# Shaping an antibody against an Enterococcus leucine-rich repeat protein

The target is a leucine-rich repeat domain-containing protein from Enterococcus, possibly just one domain of it. The binder is an antibody Fv, numbered sequentially along each chain. All structures and binding outcomes here are computed predictions, not measurements.

Target sequence: MNTELENILTSEIDPLVSTFITRVVEPENQTAIQIKDRNLERCLKEHFGLSENEPITDKHMESLIVLDVSNQEIADLSGMEHAKNIENFRFNNNRVSDLSPLGELPNIKIIGADSNQISSLETLKDCPFT

Starting antibody: VH: QVQLQHSGGGLEQPGGSLRISCAASGFTIENYKMSWVRQAPGKGLQWVSTIWILIDRIHYADSVRGRFTVSRDTSKNMVYLQMNSLRVEDTALYYCVKDNYEDDFWGQGTLVTVSS VL: DIQMTQSPATLSVSPGETVTLSCRASQSVNSFLAWYRHKAGQAPMILVSGFLTRQSGAPARFSGSGYGTEFTLTITSLQSEDFAVYYCLQTRLPLNTFGQGTKVEVK

The two are predicted to dock like this:
């Protein structure tokens, strides 16, 4: 517990405030998500403000609404299947060939996939393209 | 309808403390980033802090780090900014912002004045 | 620590003119760039957001373009309400950062 939280817990805090702080700041259960492509992992950690040692979790991926990882030498979108709420996803000018991680994403509105190595769009037939 | 209701602004002395609040309605803050943005008199807009509630990540501008603390109460749908060790340059109109990349919403702002 | 630099600082123009405002980022922000109009006494109004899409409620005379480090906002046929301060905002890296603003004033 950092010094700021420690000071809050040891100060003369109203019991209701102390209860609220405990409930609000308690860690939520989170599952680490493996992002196999190192360039995609780097982009995601930058987007979330994570250090290299901090894991990307299912909550991080769930929080994504808009993501642009164009021009990043990405080949593998594995892990993006956890971005359940993503609406706009651009990965133009990469080396992606397999779109299966995107196939079950219910909220996709815009995909930017130009200049990749994609041979079939069957996975995305219900999604709008840019 | 989305609404952001501000409270807690006012006048303080340098070195003092003040807490400002933002009550949200029409959406659940837990699902969004909530931010504080300020504008000092005669100055441009400055992003002060952001809380990305779902992933429990908090970021501060360098000018306020260590002095300001953002917090939330999701059961009351409220966001707070605790401002300690206030300086004259913290005088500004403070906006609470629902930050959703493609679509944001700004409260009307609350004035914080720091002067001796 | 992405710095956003806007130019020009001030632009004096007549109603009905077309203007282009510039924003430069110190490092790539991809498409994570928004434009705001801020009139005195009002909350800032978002005009263009990520992917450079005009926002709902923003007049059609506003359009954004750019990618990476160089961005522009074009305002065709300036109206009286367009004499305001314009800000670019990067949203790629936390914490978001504004440019210093461009004041558009009547000649």
């Amino acid at each position: 517990m950092n010094t700021e939280l420690e000071n809050i817990l040891t100060s003369e805090i109203d019991p209701l405030v102390s209860t609220f702080i405990t409930r609000v700041v308690e860690p939520e259960n989170q599952t680490a998500i493996q992002i196999k492509d190192r360039n995609l992992e780097r982009c995601l950690k930058e987007h979330f403000g994570l250090s290299e040692n901090e894991p990307i979790t299912d909550k991080h991926m769930e929080s994504l609404i808009v993501l642009d990882v164009s021009n990043q030498e990405i080949a593998d979108l594995s892990g993006m299947e956890h971005a359940k709420n993503i609406e706009n996803f651009r990965f133009n000018n990469n080396r992606v060939s397999d779109l299966s991680p995107l196939g079950e994403l219910p909220n996709i509105k815009i995909i930017g996939a130009d200049s990749n190595q994609i041979s079939s769009l069957e996975t995305l037939k219900d999604c709008p393209f840019t | 309808q989305v609404q952001l209701q501000h409270s807690g602004g006012g006048l303080e002395q340098p070195g003092g403390s003040l807490r400002i609040s933002c009550a949200a309605s029409g959406f659940t803050i837990e699902n969004y980033k909530m931010s504080w943005v300020r504008q000092a008199p005669g100055k441009g807009l400055q992003w002060v802090s952001t809380i990305w509630i779902l992933i429990d990540r908090i970021h501060y501008a360098d000018s306020v780090r260590g002095r300001f603390t953002v917090s939330r109460d999701t059961s009351k749908n409220m966001v707070y900014l605790q401002m300690n060790s206030l300086r004259v340059e913290d005088t500004a109109l403070y906006y609470c912002v629902k930050d959703n990349y493609e679509d944001d919403f700004w409260g009307q702002g609350t004035l914080v004045t720091v002067s001796s | 620590d992405i710095q956003m630099t806007q130019s020009p600082a001030t632009l004096s123009v007549s109603p009905g003119e077309t203007v282009t405002l510039s924003c430069r980022a110190s490092q790539s922000v991809n498409s994570f760039l928004a434009w705001y109009r801020h009139k005195a006494g009002q909350a800032p109004m978002i005009l263009v957001s990520g992917f450079l899409t005009r926002q709902s409620g923003a007049p059609a005379r506003f359009s954004g373009s750019g990618y990476g480090t160089e961005f522009t906002l074009t305002i065709t046929s300036l109206q009286s309400e367009d004499f305001a301060v314009y800000y670019c905002l990067q949203t790629r890296l936390p914490l978001n950062t504004f440019g210093q603003g461009t004041k558009v004033e009547v000649k």

The site on the target spans helical residues around E46–F48 and K59–S63, a strand at V66–D68, and neighbouring strands and loops. The starting antibody is the current lead until a variant beats it.

## 1. Heavy-chain E102H

Heavy-chain E102, in CDR-H3, rests on target V66 and hydrogen-bonds to N88. What does E102H do to predicted affinity? Nothing meaningful, so the lead stays.

Histidine gives up those contacts and hydrogen-bonds to target E87, apparently an even trade.

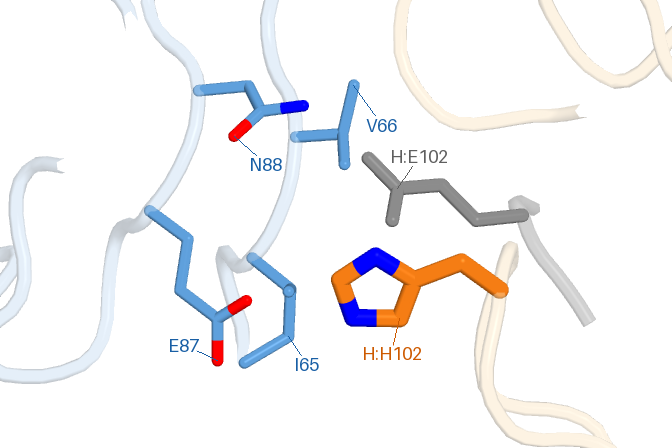
Heavy-chain E102H near target V66, E87 and N88, with the old side chain gray, the new one orange and the target's residues blue. The close-ups each come from a single predicted structure, whose polar contacts are dashed; the discussion ignores those that don't recur across predictions.

## 2. Heavy-chain Y101D/E102Y

Heavy-chain Y101 and E102 both lie against target V66, and E102 also bonds to N88. Would Y101D/E102Y be expected to bind more weakly or more strongly? More strongly, and it becomes the current lead.

In a shifted pose, D101 hydrogen-bonds to target H47 while Y102 covers I65 and V66. A ring plausibly suits these greasy residues better than a carboxylate, though the pair shares the credit.

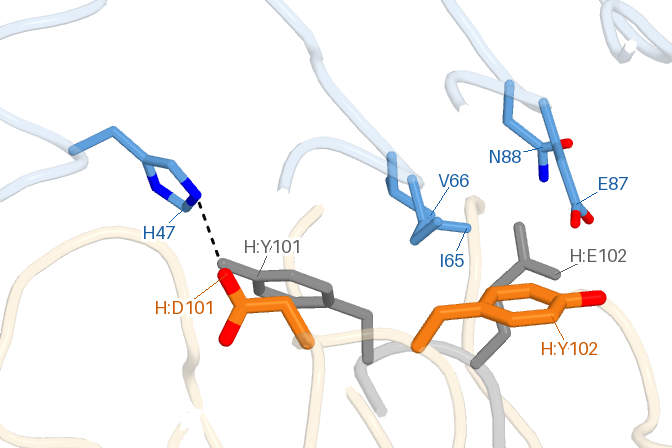
Heavy-chain Y101D/E102Y with target H47, I65 and V66.

## 3. Heavy-chain I55L, light-chain T91V

Heavy-chain I55, in CDR-H2, contacts target H60, and light-chain T91, in CDR-L3, grazes H47. Does I55L/T91V make the modelled binder stickier? No, less sticky, so it is dropped.

L55 reaches target F48, K59, H60 and S63, while V91 has no lasting contact. The pose moves, and heavy-chain R57 loses its salt bridge to target E54, which may outweigh the added packing.

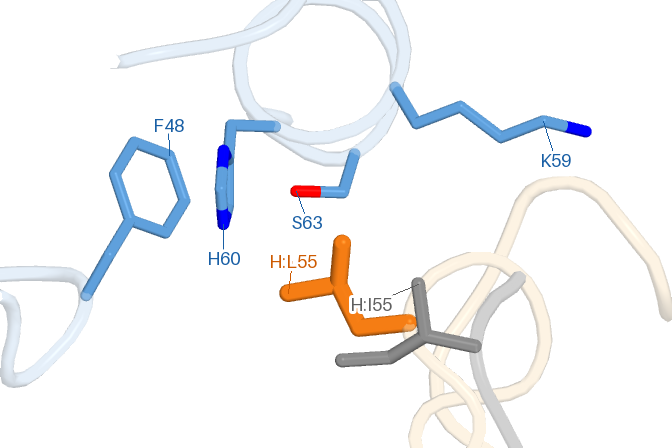
Heavy-chain I55L with target F48, K59, H60 and S63, the old binder laid onto the new pose.

## 4. Light-chain F32K

Light-chain F32, in CDR-L1, sits against target H47, V66, L67 and D68. Does F32K leave predicted binding unchanged? No, binding goes down, and F32 stays.

Lysine only brushes target H47 and D68, and the binder shifts. Even beside an aspartate, a flexible positive side chain seems a poor replacement for a broad ring.

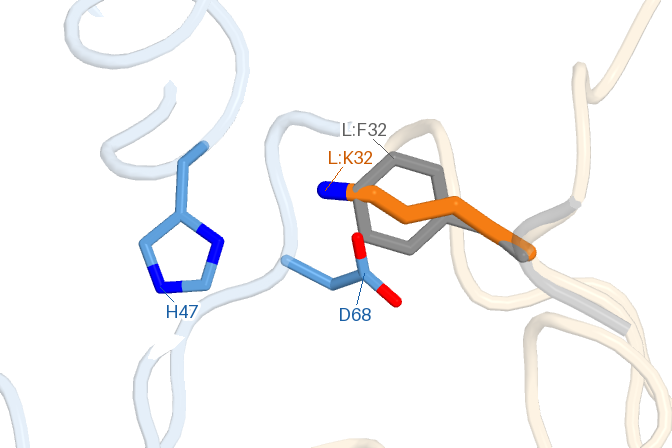
Light-chain F32K with target H47 and D68, the old binder laid onto the new pose.

## 5. Heavy-chain L54K, light-chain P94N

Heavy-chain L54, in CDR-H2, touches target K59 and bonds through its backbone to Q30. Light-chain P94, in CDR-L3, rests on target G49. Is L54K/P94N predicted to bind less or more avidly? Less avidly, so neither is kept.

The pose changes, leaving K54 on target S63 and N94 scarcely reaching H47. Repulsion from target K59 or the loss of proline's rigidity could be responsible.

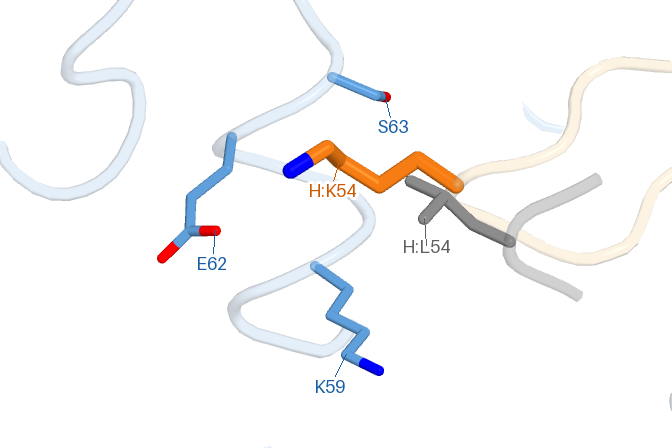
Heavy-chain L54K with target K59, E62 and S63, the old binder laid onto the new pose.

## 6. Light-chain S31Y

Light-chain S31, in CDR-L1, hydrogen-bonds to target D68 through both backbone and side chain. How does S31Y alter modelled recognition? Recognition worsens, and serine remains.

Tyrosine finds no stable partner, and the binder moves. It is probably too long to put its hydroxyl where serine's sits.

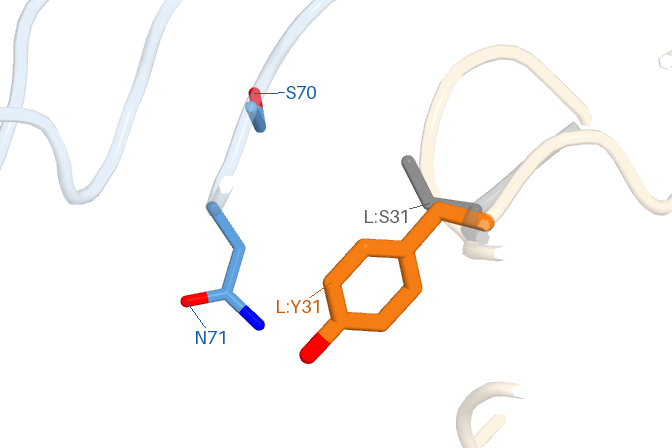
Light-chain S31Y with target S70 and N71, the old binder laid onto the new pose.

## 7. Light-chain R92W

Light-chain R92, in CDR-L3, forms a salt bridge with target E46 and a backbone hydrogen bond to H47. What does R92W do to predicted affinity? It raises it greatly, giving a new lead.

Tryptophan keeps the backbone bond and spreads across target C43, E46 and H47 as the pose adjusts. Covering this helix appears to be worth more than the salt bridge and a few contacts lost elsewhere.

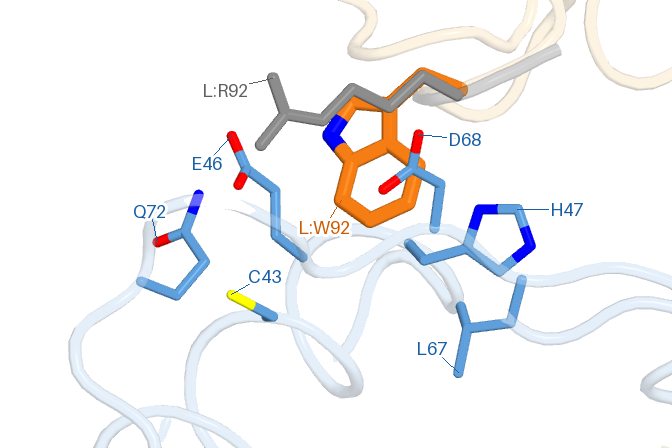
Light-chain R92W with target C43, E46 and H47.

## 8. Heavy-chain D101V, light-chain W92F

Heavy-chain D101 now only skims target H47 and V66, while light-chain W92 covers C43, E46 and H47. Would D101V/W92F be expected to bind more weakly or more strongly? Much more weakly, so the lead stands.

V101 settles on target V66, but F92 makes only glancing contact with H47 and D68. The smaller ring may be unable to span the helix, although valine could contribute to the loss.

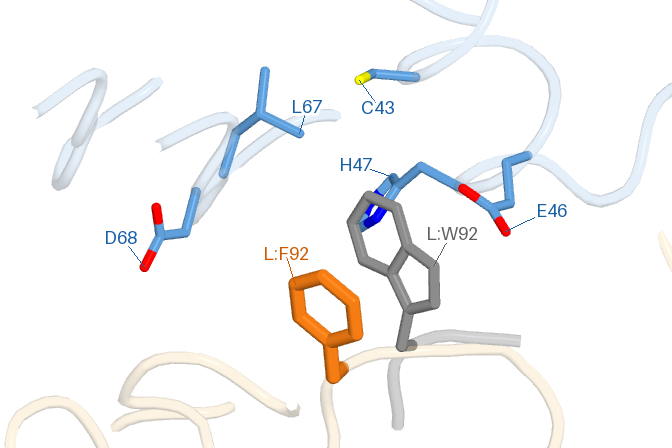
Light-chain W92F with target C43, E46, H47 and D68.

## 9. Light-chain P94S

Light-chain P94 lies against target G49, in the loop after that helix. Does P94S make the modelled binder stickier? No, far less sticky, and proline is retained.

Serine gains a hydrogen bond to the backbone of target H47 but leaves G49. The contacts alone hardly explain so large a drop; proline may hold CDR-L3 in a useful shape.

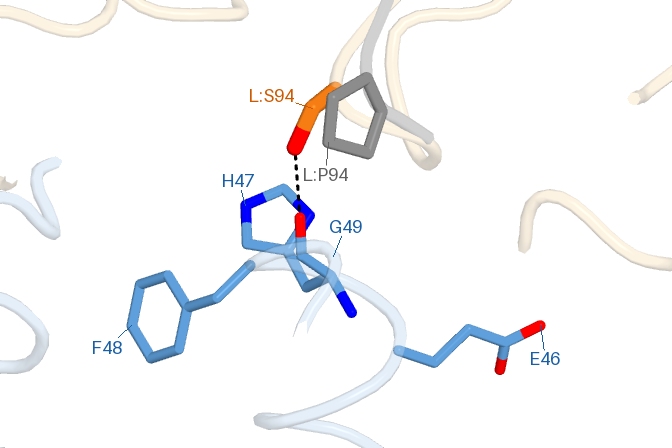
Light-chain P94S with target H47, F48 and G49.

## 10. Heavy-chain D101Y, light-chain N30L

Heavy-chain D101 lies just within reach of target H47 and V66. Light-chain N30, in CDR-L1, leans on target D68 and bonds to its backbone. Does D101Y/N30L leave predicted binding unchanged? No, binding goes up, and this becomes the current lead.

The restored Y101 hydrogen-bonds to target H47 and packs against H47, L64, I65 and V66, while heavy-chain Y102 gains a bond to target E87. L30 only brushes target D68, V69 and Q72. The contacts point toward the tyrosine, but neither substitution is tested alone.

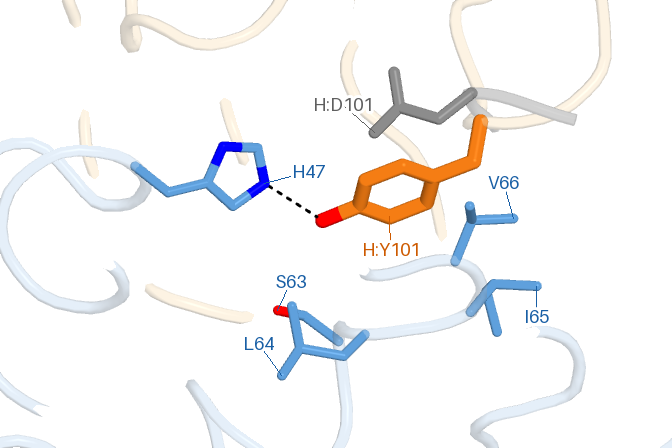
Heavy-chain D101Y with target H47, L64, I65 and V66.

## 11. Light-chain F32I/P94Q

Light-chain F32 contacts target L67 and D68, and light-chain P94 contacts F48 and G49. Is F32I/P94Q predicted to bind less or more avidly? Far less avidly, so both are discarded.

I32 is left grazing target D68, and Q94 keeps only G49. Losing either ring could matter, since replacing each alone has already lowered predicted binding.

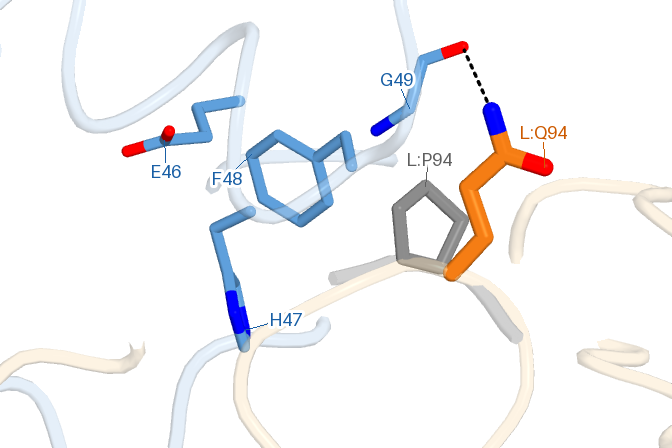
Light-chain P94Q with target F48 and G49.

## 12. Heavy-chain D56E

Heavy-chain D56, in CDR-H2, has no consistent contact with the target. How does D56E alter modelled recognition? Recognition is essentially unchanged, and the lead keeps D56.

Glutamate just reaches target P27, E28 and Q30. The same charge on a slightly longer arm probably matters little at the rim.

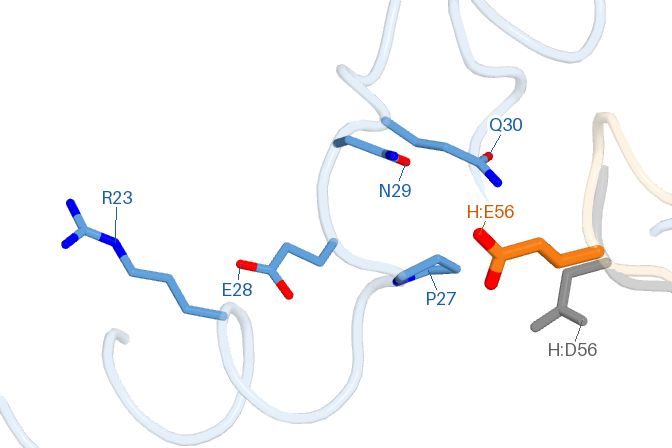
Heavy-chain D56E with target P27, E28 and Q30.

## 13. Heavy-chain Y101Q, light-chain L52H

Heavy-chain Y101 bonds to target H47 and covers L64 through V66, whereas light-chain L52, in CDR-L2, has no regular partner. What does Y101Q/L52H do to predicted affinity? It holds about steady, and the lead stays.

H52 remains out of contact. Q101 touches target I65 and hydrogen-bonds to the backbone of S63, I65 and V66, suggesting that a neutral amide can make up for the ring's packing.

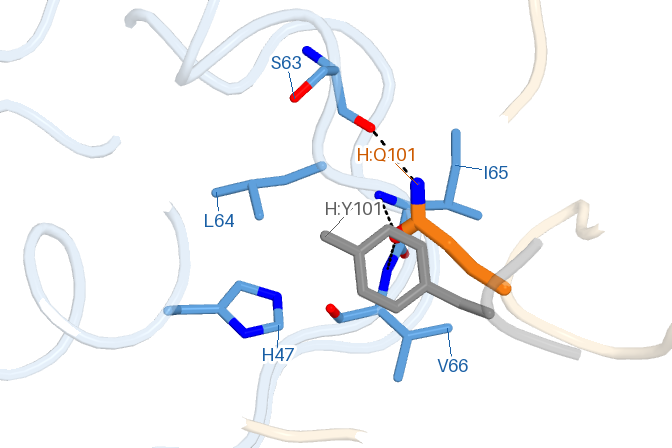
Heavy-chain Y101Q with target S63, I65 and V66.

## 14. Heavy-chain Y101K, light-chain L30R

Heavy-chain Y101 spans target H47 and L64 through V66, while light-chain L30 skims D68, V69 and Q72. Would Y101K/L30R be expected to bind more weakly or more strongly? Much more weakly, so it is set aside.

R30 gains a salt bridge to target E46 and a bond to the backbone of D68, but K101 touches only I65. Lysine offers neither tyrosine's coverage nor glutamine's bonds here, a plausible cause, though arginine may share the blame.

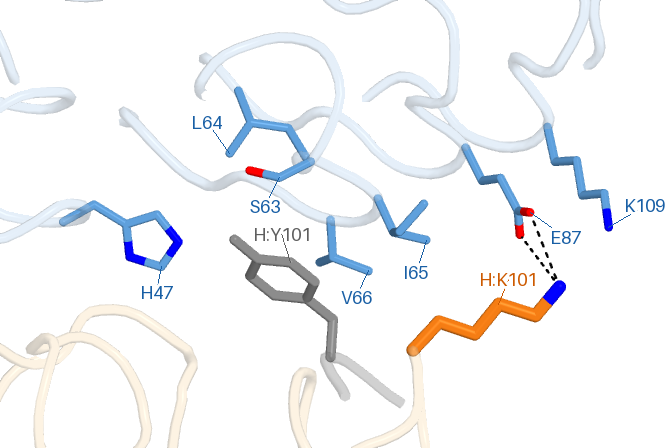
Heavy-chain Y101K with target H47, L64, I65 and V66.

## 15. Light-chain W92R

Light-chain W92 now covers target C43, E46, H47 and L67, with hydrogen bonds to E46 and H47. Does W92R make the modelled binder stickier? No, far less sticky, and tryptophan stays.

Arginine recovers the salt bridge to target E46 but lies near the like-charged R42. The ring's packing disappears, and heavy-chain Y101 loses target H47, suggesting that tryptophan also supports neighbouring contacts.

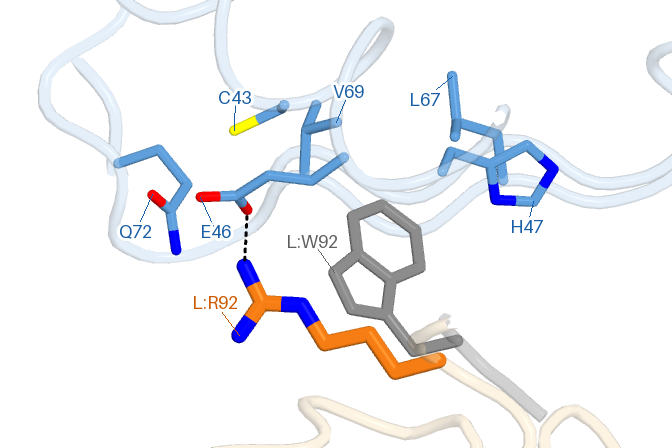
Light-chain W92R with target C43, E46, H47 and L67.

## 16. Heavy-chain K33E, light-chain W92R

Heavy-chain K33, in CDR-H1, makes no sustained target contact, while light-chain W92 lies across target C43, E46, H47 and L67. Does K33E/W92R leave predicted binding unchanged? No, it falls sharply, and the lead stands.

The variant cannot be placed reliably on the target, so its contacts are unknown. W92R alone causes a large predicted loss, leaving the effect of K33E unclear.

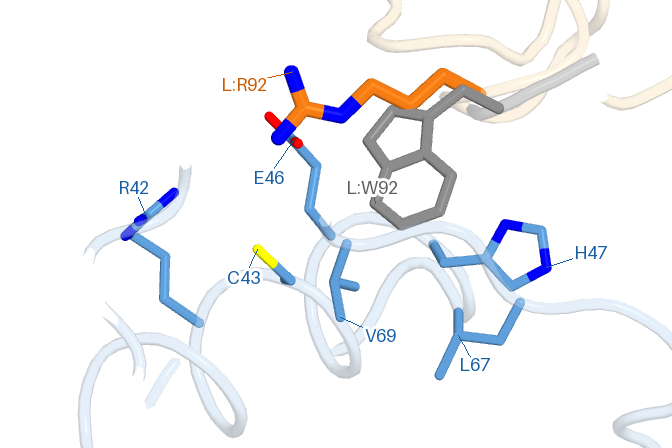
Light-chain W92R with target R42, E46 and H47, the variant laid onto the earlier design's pose.

## 17. Light-chain L30F

Light-chain L30 makes faint contact with target D68, V69 and Q72. Is L30F predicted to bind less or more avidly? About equally avidly, so leucine is kept.

Phenylalanine packs against all three, while light-chain Y67 loses its bond to the backbone of target S70. Gain and loss may cancel.

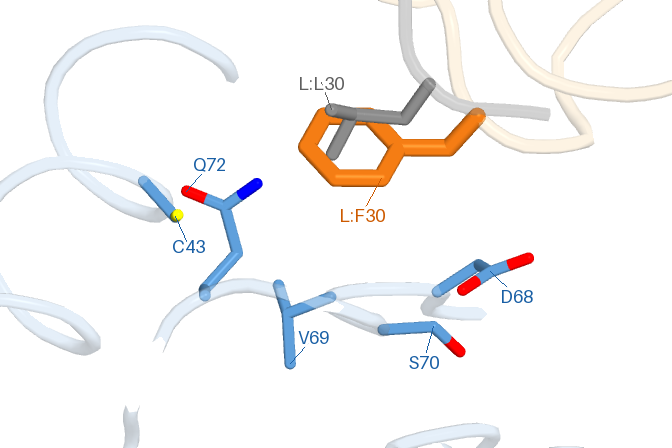
Light-chain L30F with target D68, V69 and Q72.

## What this target wants from a binder

The best design comes from step 10 and is predicted to bind far better than the start, with a confidently modelled interface. It carries heavy-chain E102Y and light-chain N30L/R92W, with heavy-chain 101 back at tyrosine.

Final antibody: VH: QVQLQHSGGGLEQPGGSLRISCAASGFTIENYKMSWVRQAPGKGLQWVSTIWILIDRIHYADSVRGRFTVSRDTSKNMVYLQMNSLRVEDTALYYCVKDNYYDDFWGQGTLVTVSS VL: DIQMTQSPATLSVSPGETVTLSCRASQSVLSFLAWYRHKAGQAPMILVSGFLTRQSGAPARFSGSGYGTEFTLTITSLQSEDFAVYYCLQTWLPLNTFGQGTKVEVK

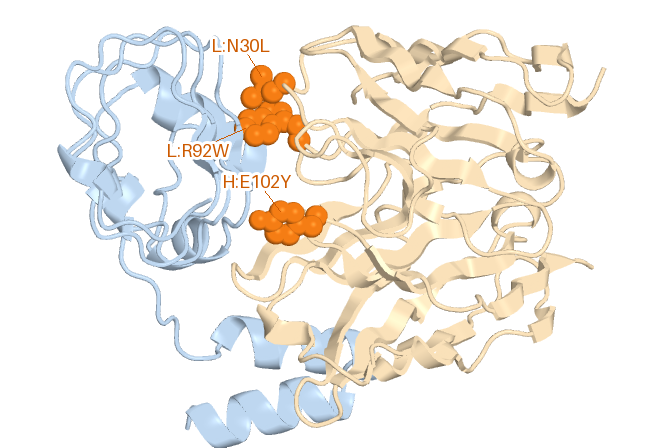
The whole final complex, with the target pale blue, the binder pale orange and side chains that differ from the start as orange spheres.

The predictions most clearly favor tryptophan at light-chain 92, across target C43, E46, H47 and L67. They also favor keeping three light-chain residues: P94 against target F48 and G49, F32 against L67 and D68, and the small S31 bonded to D68.

On the heavy chain, they favor tyrosines at 101 and 102 over target I65 and V66, with hydrogen bonds to H47 and E87, although the evidence comes from paired substitutions and glutamine appears workable at 101. Heavy-chain W52, L54 and I55 supply further packing around target F48 and K59–S63, and R57 pairs with target E54. Heavy-chain 56 accepts either acidic residue, and light-chain 30 either leucine or phenylalanine.

The predictions disfavor bulk at light-chain 31, polar replacements for light-chain P94, and trading interface rings for lysine or arginine. Here, a new salt bridge or hydrogen bond is not expected to repay the loss of a well-seated ring by itself.